# Substitutions in a minibinder against a PadR family regulator

The target is a PadR family transcriptional regulator from Saprospirales.

Target sequence: MDPKLYKGSIEPILLKLLSEHGEMYGYQITKLIKESTQGEIEIKEGSLYPLLHKLEANDTIESSIKMVKNRGRKYYRLTEKGHQETSALLEDFTRYMMTMNNFFKVKPSQVTG

Starting binder: GGEEEEEEAEALAGYSPADRKTIRMYITILILLAIDYHEAKSPRAKRRLARQAQIPSQAFLAFLRARQ

Nothing here is measured in a lab: every structure and outcome is a computed prediction.

## Along the binder's three helices

What happens to predicted binding with L12K/A62K? It weakens, so the start remains the working design. The binder's loop residue L12 rests on target L5, and lysine gives up that hydrophobic contact. In helix 3, K62 still touches target F104 and adds a hydrogen bond to its backbone, but helix 1 loses its salt bridges to target K4 and K7. The losses appear to outweigh the gain.

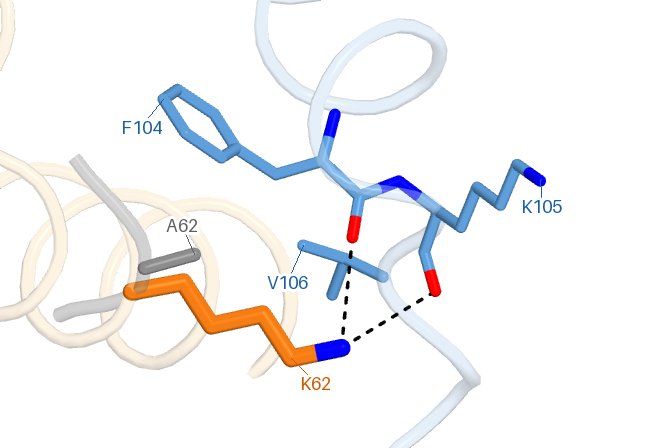
A62K beside target F104, K105 and V106, with the old side chain gray, the new one orange and target residues blue. In every panel, a dashed line is a polar contact in that particular model; some don't hold up in repeat predictions, and the text doesn't count them.

Would the binder be expected to bind better or worse after T28F/I29F? Worse. In helix 2, F28 reaches target I13 and L90 but lacks the hydroxyl with which threonine can hydrogen-bond to target S9. F29 meets target F93 and M97, as isoleucine does. Binder D36 also loses its salt bridge to target K16, so the added bulk may come at the expense of polar pairing.

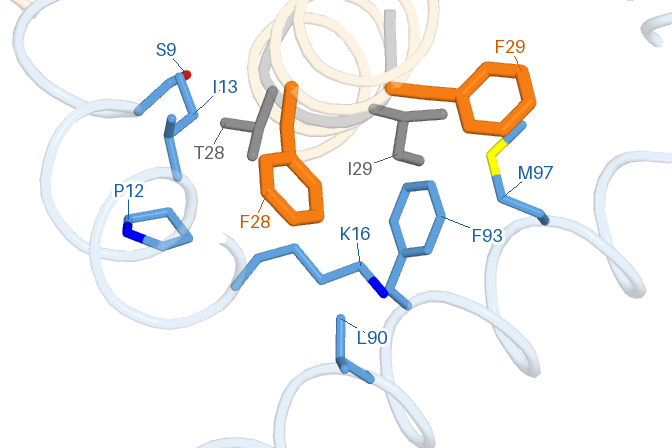
T28F/I29F among target S9, P12, I13, L90, F93 and M97.

Is the I29Q variant predicted to bind less well than the working design? Yes, far less well, with no reliable placement on the target. Binder I29 lies against target F93 and M97. This hydrophobic patch probably makes a poor home for an amide, which needs hydrogen-bond partners.

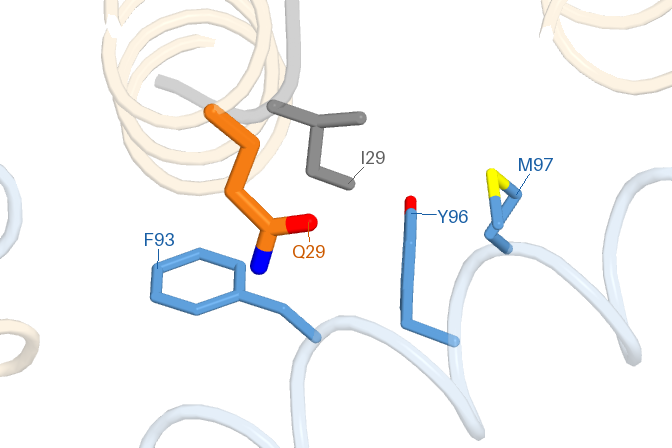
I29Q laid onto the earlier pose, near target F93, Y96 and M97.

Could you tell me whether I31M/D36Q/F63W improves predicted affinity? No, it drops sharply, and the pose becomes uncertain. Binder I31 sits against target I13 and I41, D36 pairs with target K16, and F63 in helix 3 meets target F104. The trial reshapes both hydrophobic side chains and removes the salt bridge's negative charge, so no single cause can be picked out.

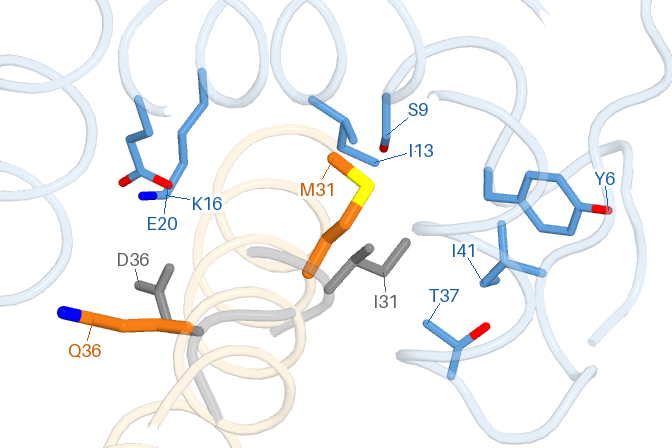
I31M and D36Q laid onto the earlier pose, near target I13, K16, E20 and I41.

Does M25E/T28N leave modelled binding better or worse? Far worse, without a dependable pose. Binder M25 lies on the aromatic rings of target F93 and Y96, where burying a carboxylate would likely be costly. Asparagine at 28 can still make hydrogen bonds, but lacks the methyl group that may suit target P12 and F93.

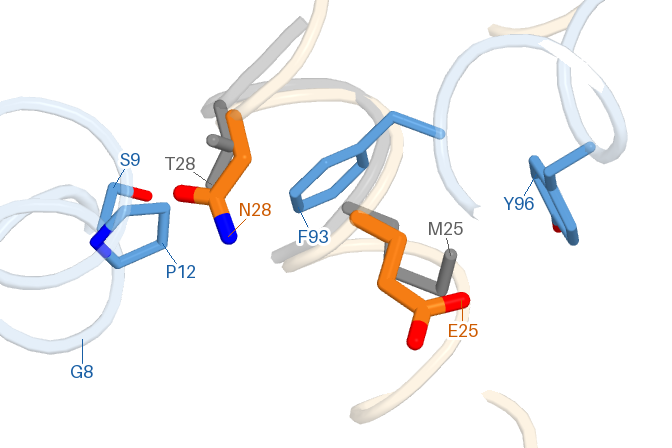
M25E/T28N laid onto the earlier pose, near target S9, P12, F93 and Y96.

Can the E7K variant out-bind the working design in the predictions? No, it falls short. Binder E7 in helix 1 forms a salt bridge with target K7 and touches target K4. Lysine puts like charges close together, a plausible reason for the decline, and binder E4 also loses touch with target K7.

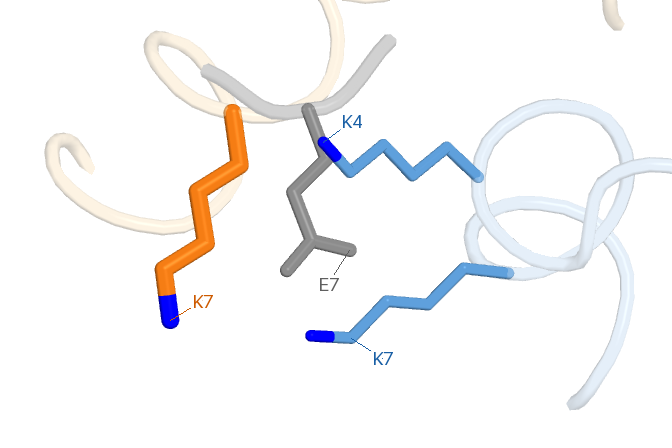
E7K facing target K4 and K7.

## Helix 2 and its neighbors

What happens to predicted binding if we go with A34K/P56N? It improves, and this variant becomes the working design. Binder A34 only grazes target S36 and T37, whereas the longer lysine settles against T37. In helix 3, N56 makes less contact with target M97 than proline does. Meanwhile binder Y26 gains a hydrogen bond to target Y96, and binder L33 and A59 reach target M97 and M100. The helices may seat better, though neither substitution can be credited alone.

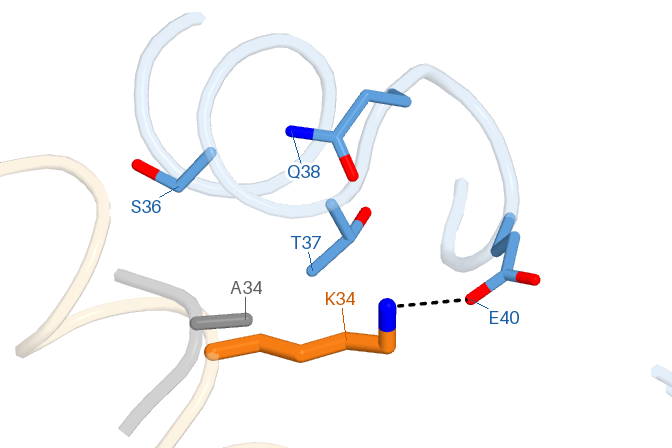
A34K near target S36, T37, Q38 and E40.

Would computed binding be better or worse after E4P/M25K/L32V? Much worse, with no trustworthy pose. Binder E4 touches target K7, and proline could disturb helix 1. Lysine at 25 brings a charge to target F93 and Y96, while valine shortens the side chain that reaches target I13, K16 and F93. Any of these could contribute.

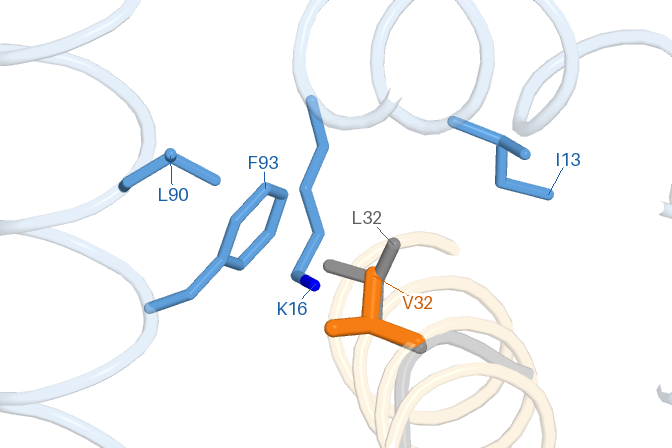
L32V laid onto the earlier pose, near target I13, K16, L90 and F93.

Is K34D/D36E/E39R expected to bind less well than the working design? Yes, far less well, and its placement is unreliable. Binder E39 lies near the like charge of target E20, so arginine looks sensible, although it risks the hydrogen bond to target H21. The trial also shortens and reverses the charge of the side chain on target T37, and lengthens the partner of target K16. Their effects cannot be separated.

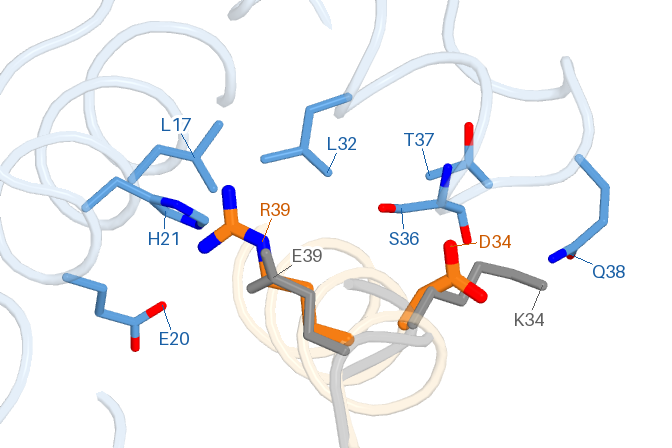
K34D and E39R laid onto the earlier pose, near target E20, H21, S36 and T37.

Could you say whether Y26W/H38F improves modelled affinity? No, it holds steady, and the working design is unchanged. Binder W26 trades a hydrogen bond to target Y96 for contact with target M100. Binder F38 likewise gives up a hydrogen bond to target S36 while spreading onto target L32 and E35. Extra packing may roughly offset the lost polar bonds.

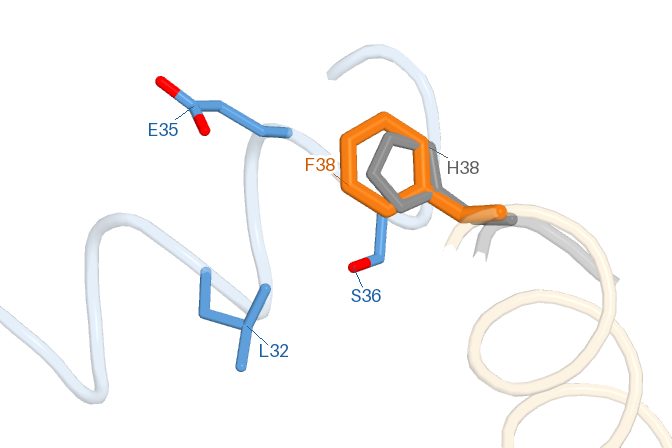
H38F beside target L32, E35 and S36.

Does I35V leave predicted binding better or worse? Worse. Binder V35 keeps the contact with target S36 and adds one with target K16, so local contacts do not explain the drop. Farther away, binder Y26 loses its hydrogen bond to target Y96 and A59 leaves target M100, perhaps reflecting a small shift in seating.

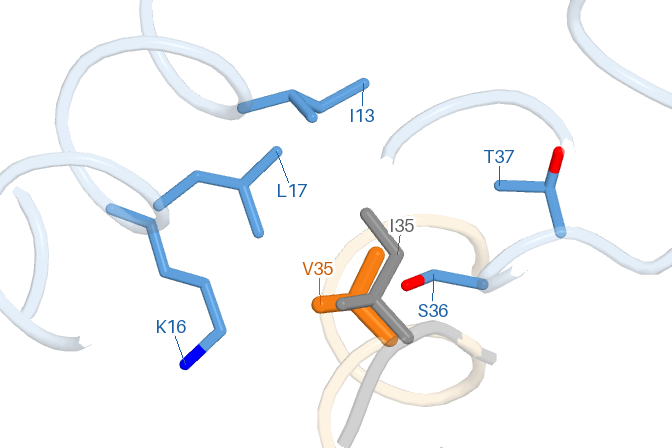
I35V among target I13, K16, L17, S36 and T37.

Is the N56R variant predicted to out-bind the working design? No, it falls short. Binder N56 only brushes target M97, M100 and N101. Arginine leans on M97, but binder L33 loses that same residue and binder Y26 loses its hydrogen bond to target Y96. A long, charged side chain may unsettle this largely hydrophobic area.

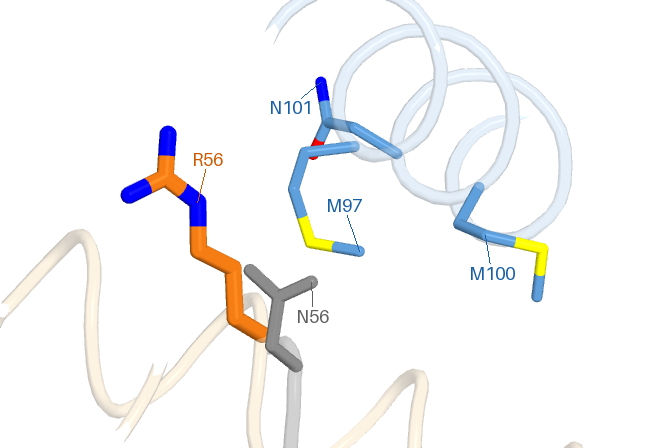
N56R near target M97, M100 and N101.

## The middle of helix 2 and the flanking helices

What happens to computed binding with L32F? It improves, and F32 joins the working design. Binder L32 touches target I13, K16 and F93; phenylalanine keeps these and extends to P12 and L90. The ring probably fills this hydrophobic pocket more completely. The gain comes even though binder E10 loses its salt bridge to target K4 and binder Y26 its hydrogen bond to target Y96.

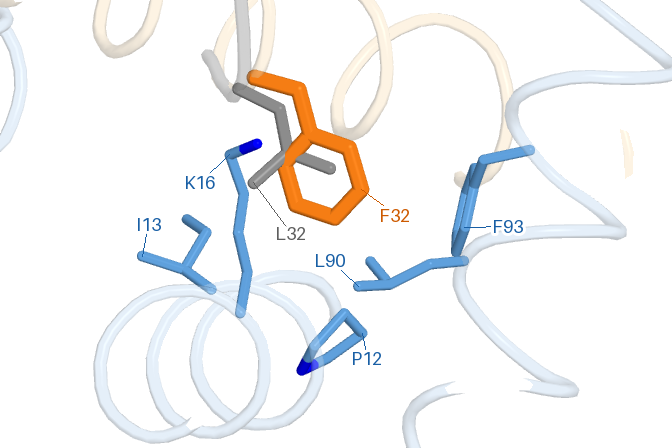
L32F among target P12, I13, K16, L90 and F93.

Would predicted binding be better or worse after F32Q/Q54Y? Far worse, with no convincing pose. Binder Q54 in helix 3 has no lasting target contact, whereas F32 occupies the pocket lined by target P12, I13, L90 and F93. Putting an amide there is the likelier cause, though this trial does not isolate it.

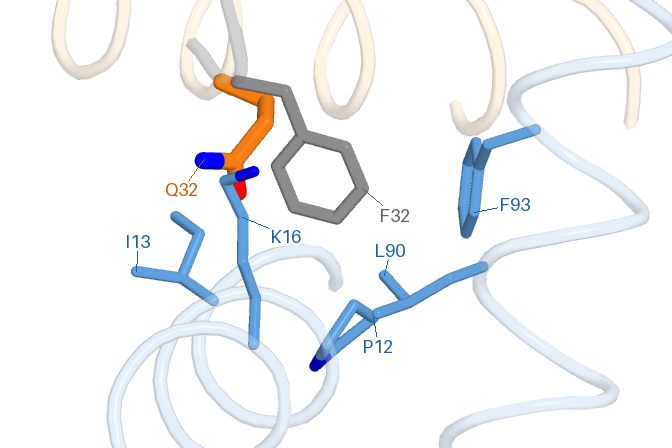
F32Q laid onto the earlier pose, near target P12, I13, K16, L90 and F93.

Is R24Y/I55N modelled to bind less well than the working design? No, about as well, and it is not carried forward. Binder R24 touches target G8, and tyrosine extends that contact to P12 and F93. In helix 3, N55 barely reaches target N101, which isoleucine rests against. The changes may cancel, or each may matter little.

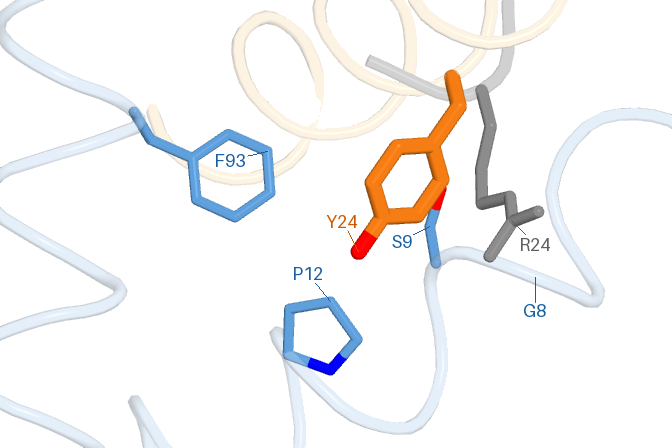
R24Y beside target G8, S9, P12 and F93.

Can you tell me whether E7V/F32L improves expected affinity? No, it falls steeply. Binder V7 touches target K4 but cannot form the salt bridge to target K7. Binder L32 withdraws from target P12 and L90, undoing the earlier gain at that position. That reversal probably accounts for some of the fall, while valine's share is unknown.

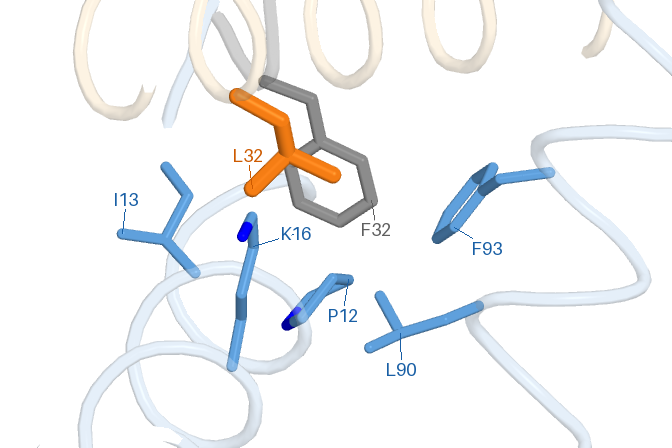
F32L among target P12, I13, K16, L90 and F93.

Does E8L/A62G leave computed binding better or worse? Far worse, and the pose is uncertain. Binder E8 in helix 1 has no stable target contact and A62 only skims target F104, so contacts do not explain this. Glycine may destabilize helix 3, or an exposed leucine may disturb helix 1.

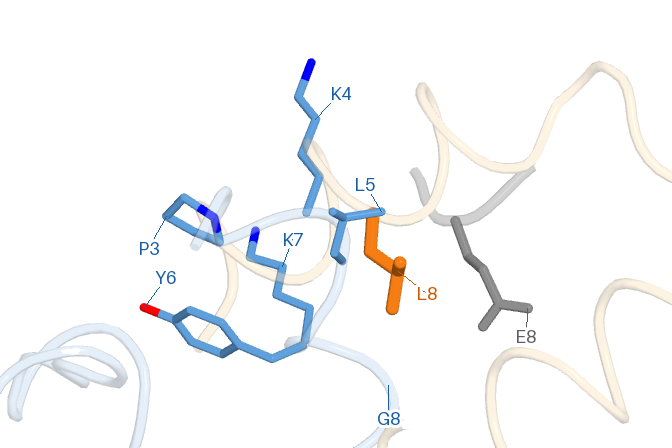
E8L laid onto the earlier pose, near target K4, L5, Y6 and K7.

Can the E7Q variant out-bind the working design in the predictions? No, it ties, and is not kept. Binder Q7 replaces the salt bridge to target K7 with a hydrogen bond. Taken with E7K, this suggests that position 7 can do without a negative charge but is poorly suited to a positive one.

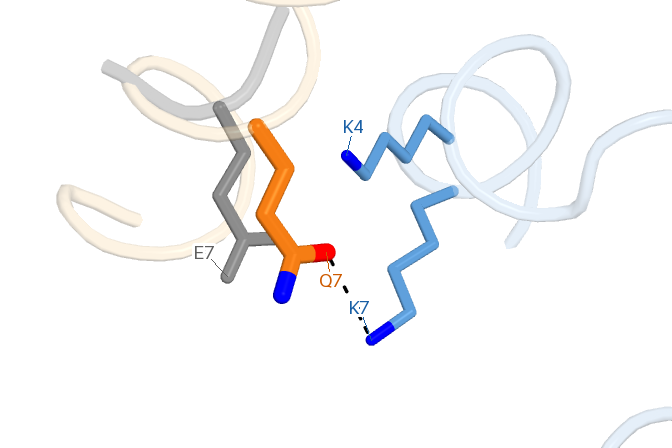
E7Q facing target K4 and K7.

What happens to predicted binding with E7A/I29Y/Q54A? It improves, and all three substitutions are kept. Binder A7 gives up target K7 and touches K4, while binder E10 regains its salt bridge to target K4 and binder A11 settles on target L5. Binder Y29 stays on target M97 but leaves F93 and Y96, and position 54 remains away from the target. Helix 1 may sit better, but no substitution can be credited separately.

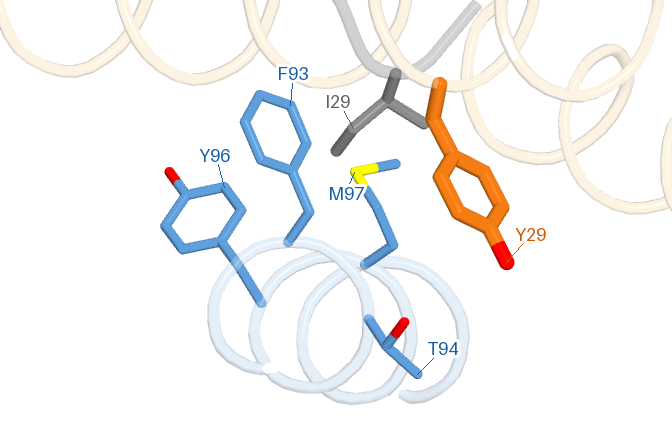
I29Y near target F93, T94, Y96 and M97.

## The whole interface

This last working design is the best overall. It carries E7A/I29Y/L32F/A34K/Q54A/P56N and is predicted to bind far better than the start, with a confidently modelled interface.

Final binder: GGEEEEAEAEALAGYSPADRKTIRMYITYLIFLKIDYHEAKSPRAKRRLARQAAINSQAFLAFLRARQ

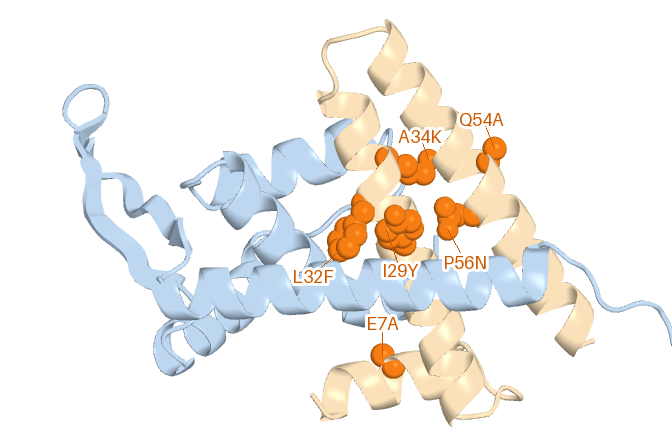
The final complex, with the target pale blue, the binder pale orange and side chains that differ from the start shown as orange spheres.

## What this target wants

The predictions favor a binder whose helix 2 covers the hydrophobic surface around target P12, I13, L90, F93, Y96 and M97. The clearest preference is phenylalanine over leucine at binder position 32. Position 29 appears to need a large, mostly nonpolar side chain, such as isoleucine or the final tyrosine, and position 35 does better with isoleucine than valine. Binder M25, T28 and I31 also carry this surface, with T28 hydrogen-bonding to target S9, though they are changed only in combinations.

Around that core, the favored model pairs binder E10 with target K4, D36 with target K16, and K34 with target E40. Binder N56 hydrogen-bonds to target N101, while binder L12 and F63 cover target L5 and F104. Binder position 7 accepts glutamate, glutamine or, in the final combination, alanine.

The predictions disfavor lysine at binder position 7, glutamine at 29 and arginine at 56. Less directly, they argue against a charge at 25 and a small or polar side chain at 32. Added contact alone is no guarantee of better predicted binding, especially when it costs a hydrogen bond or salt bridge.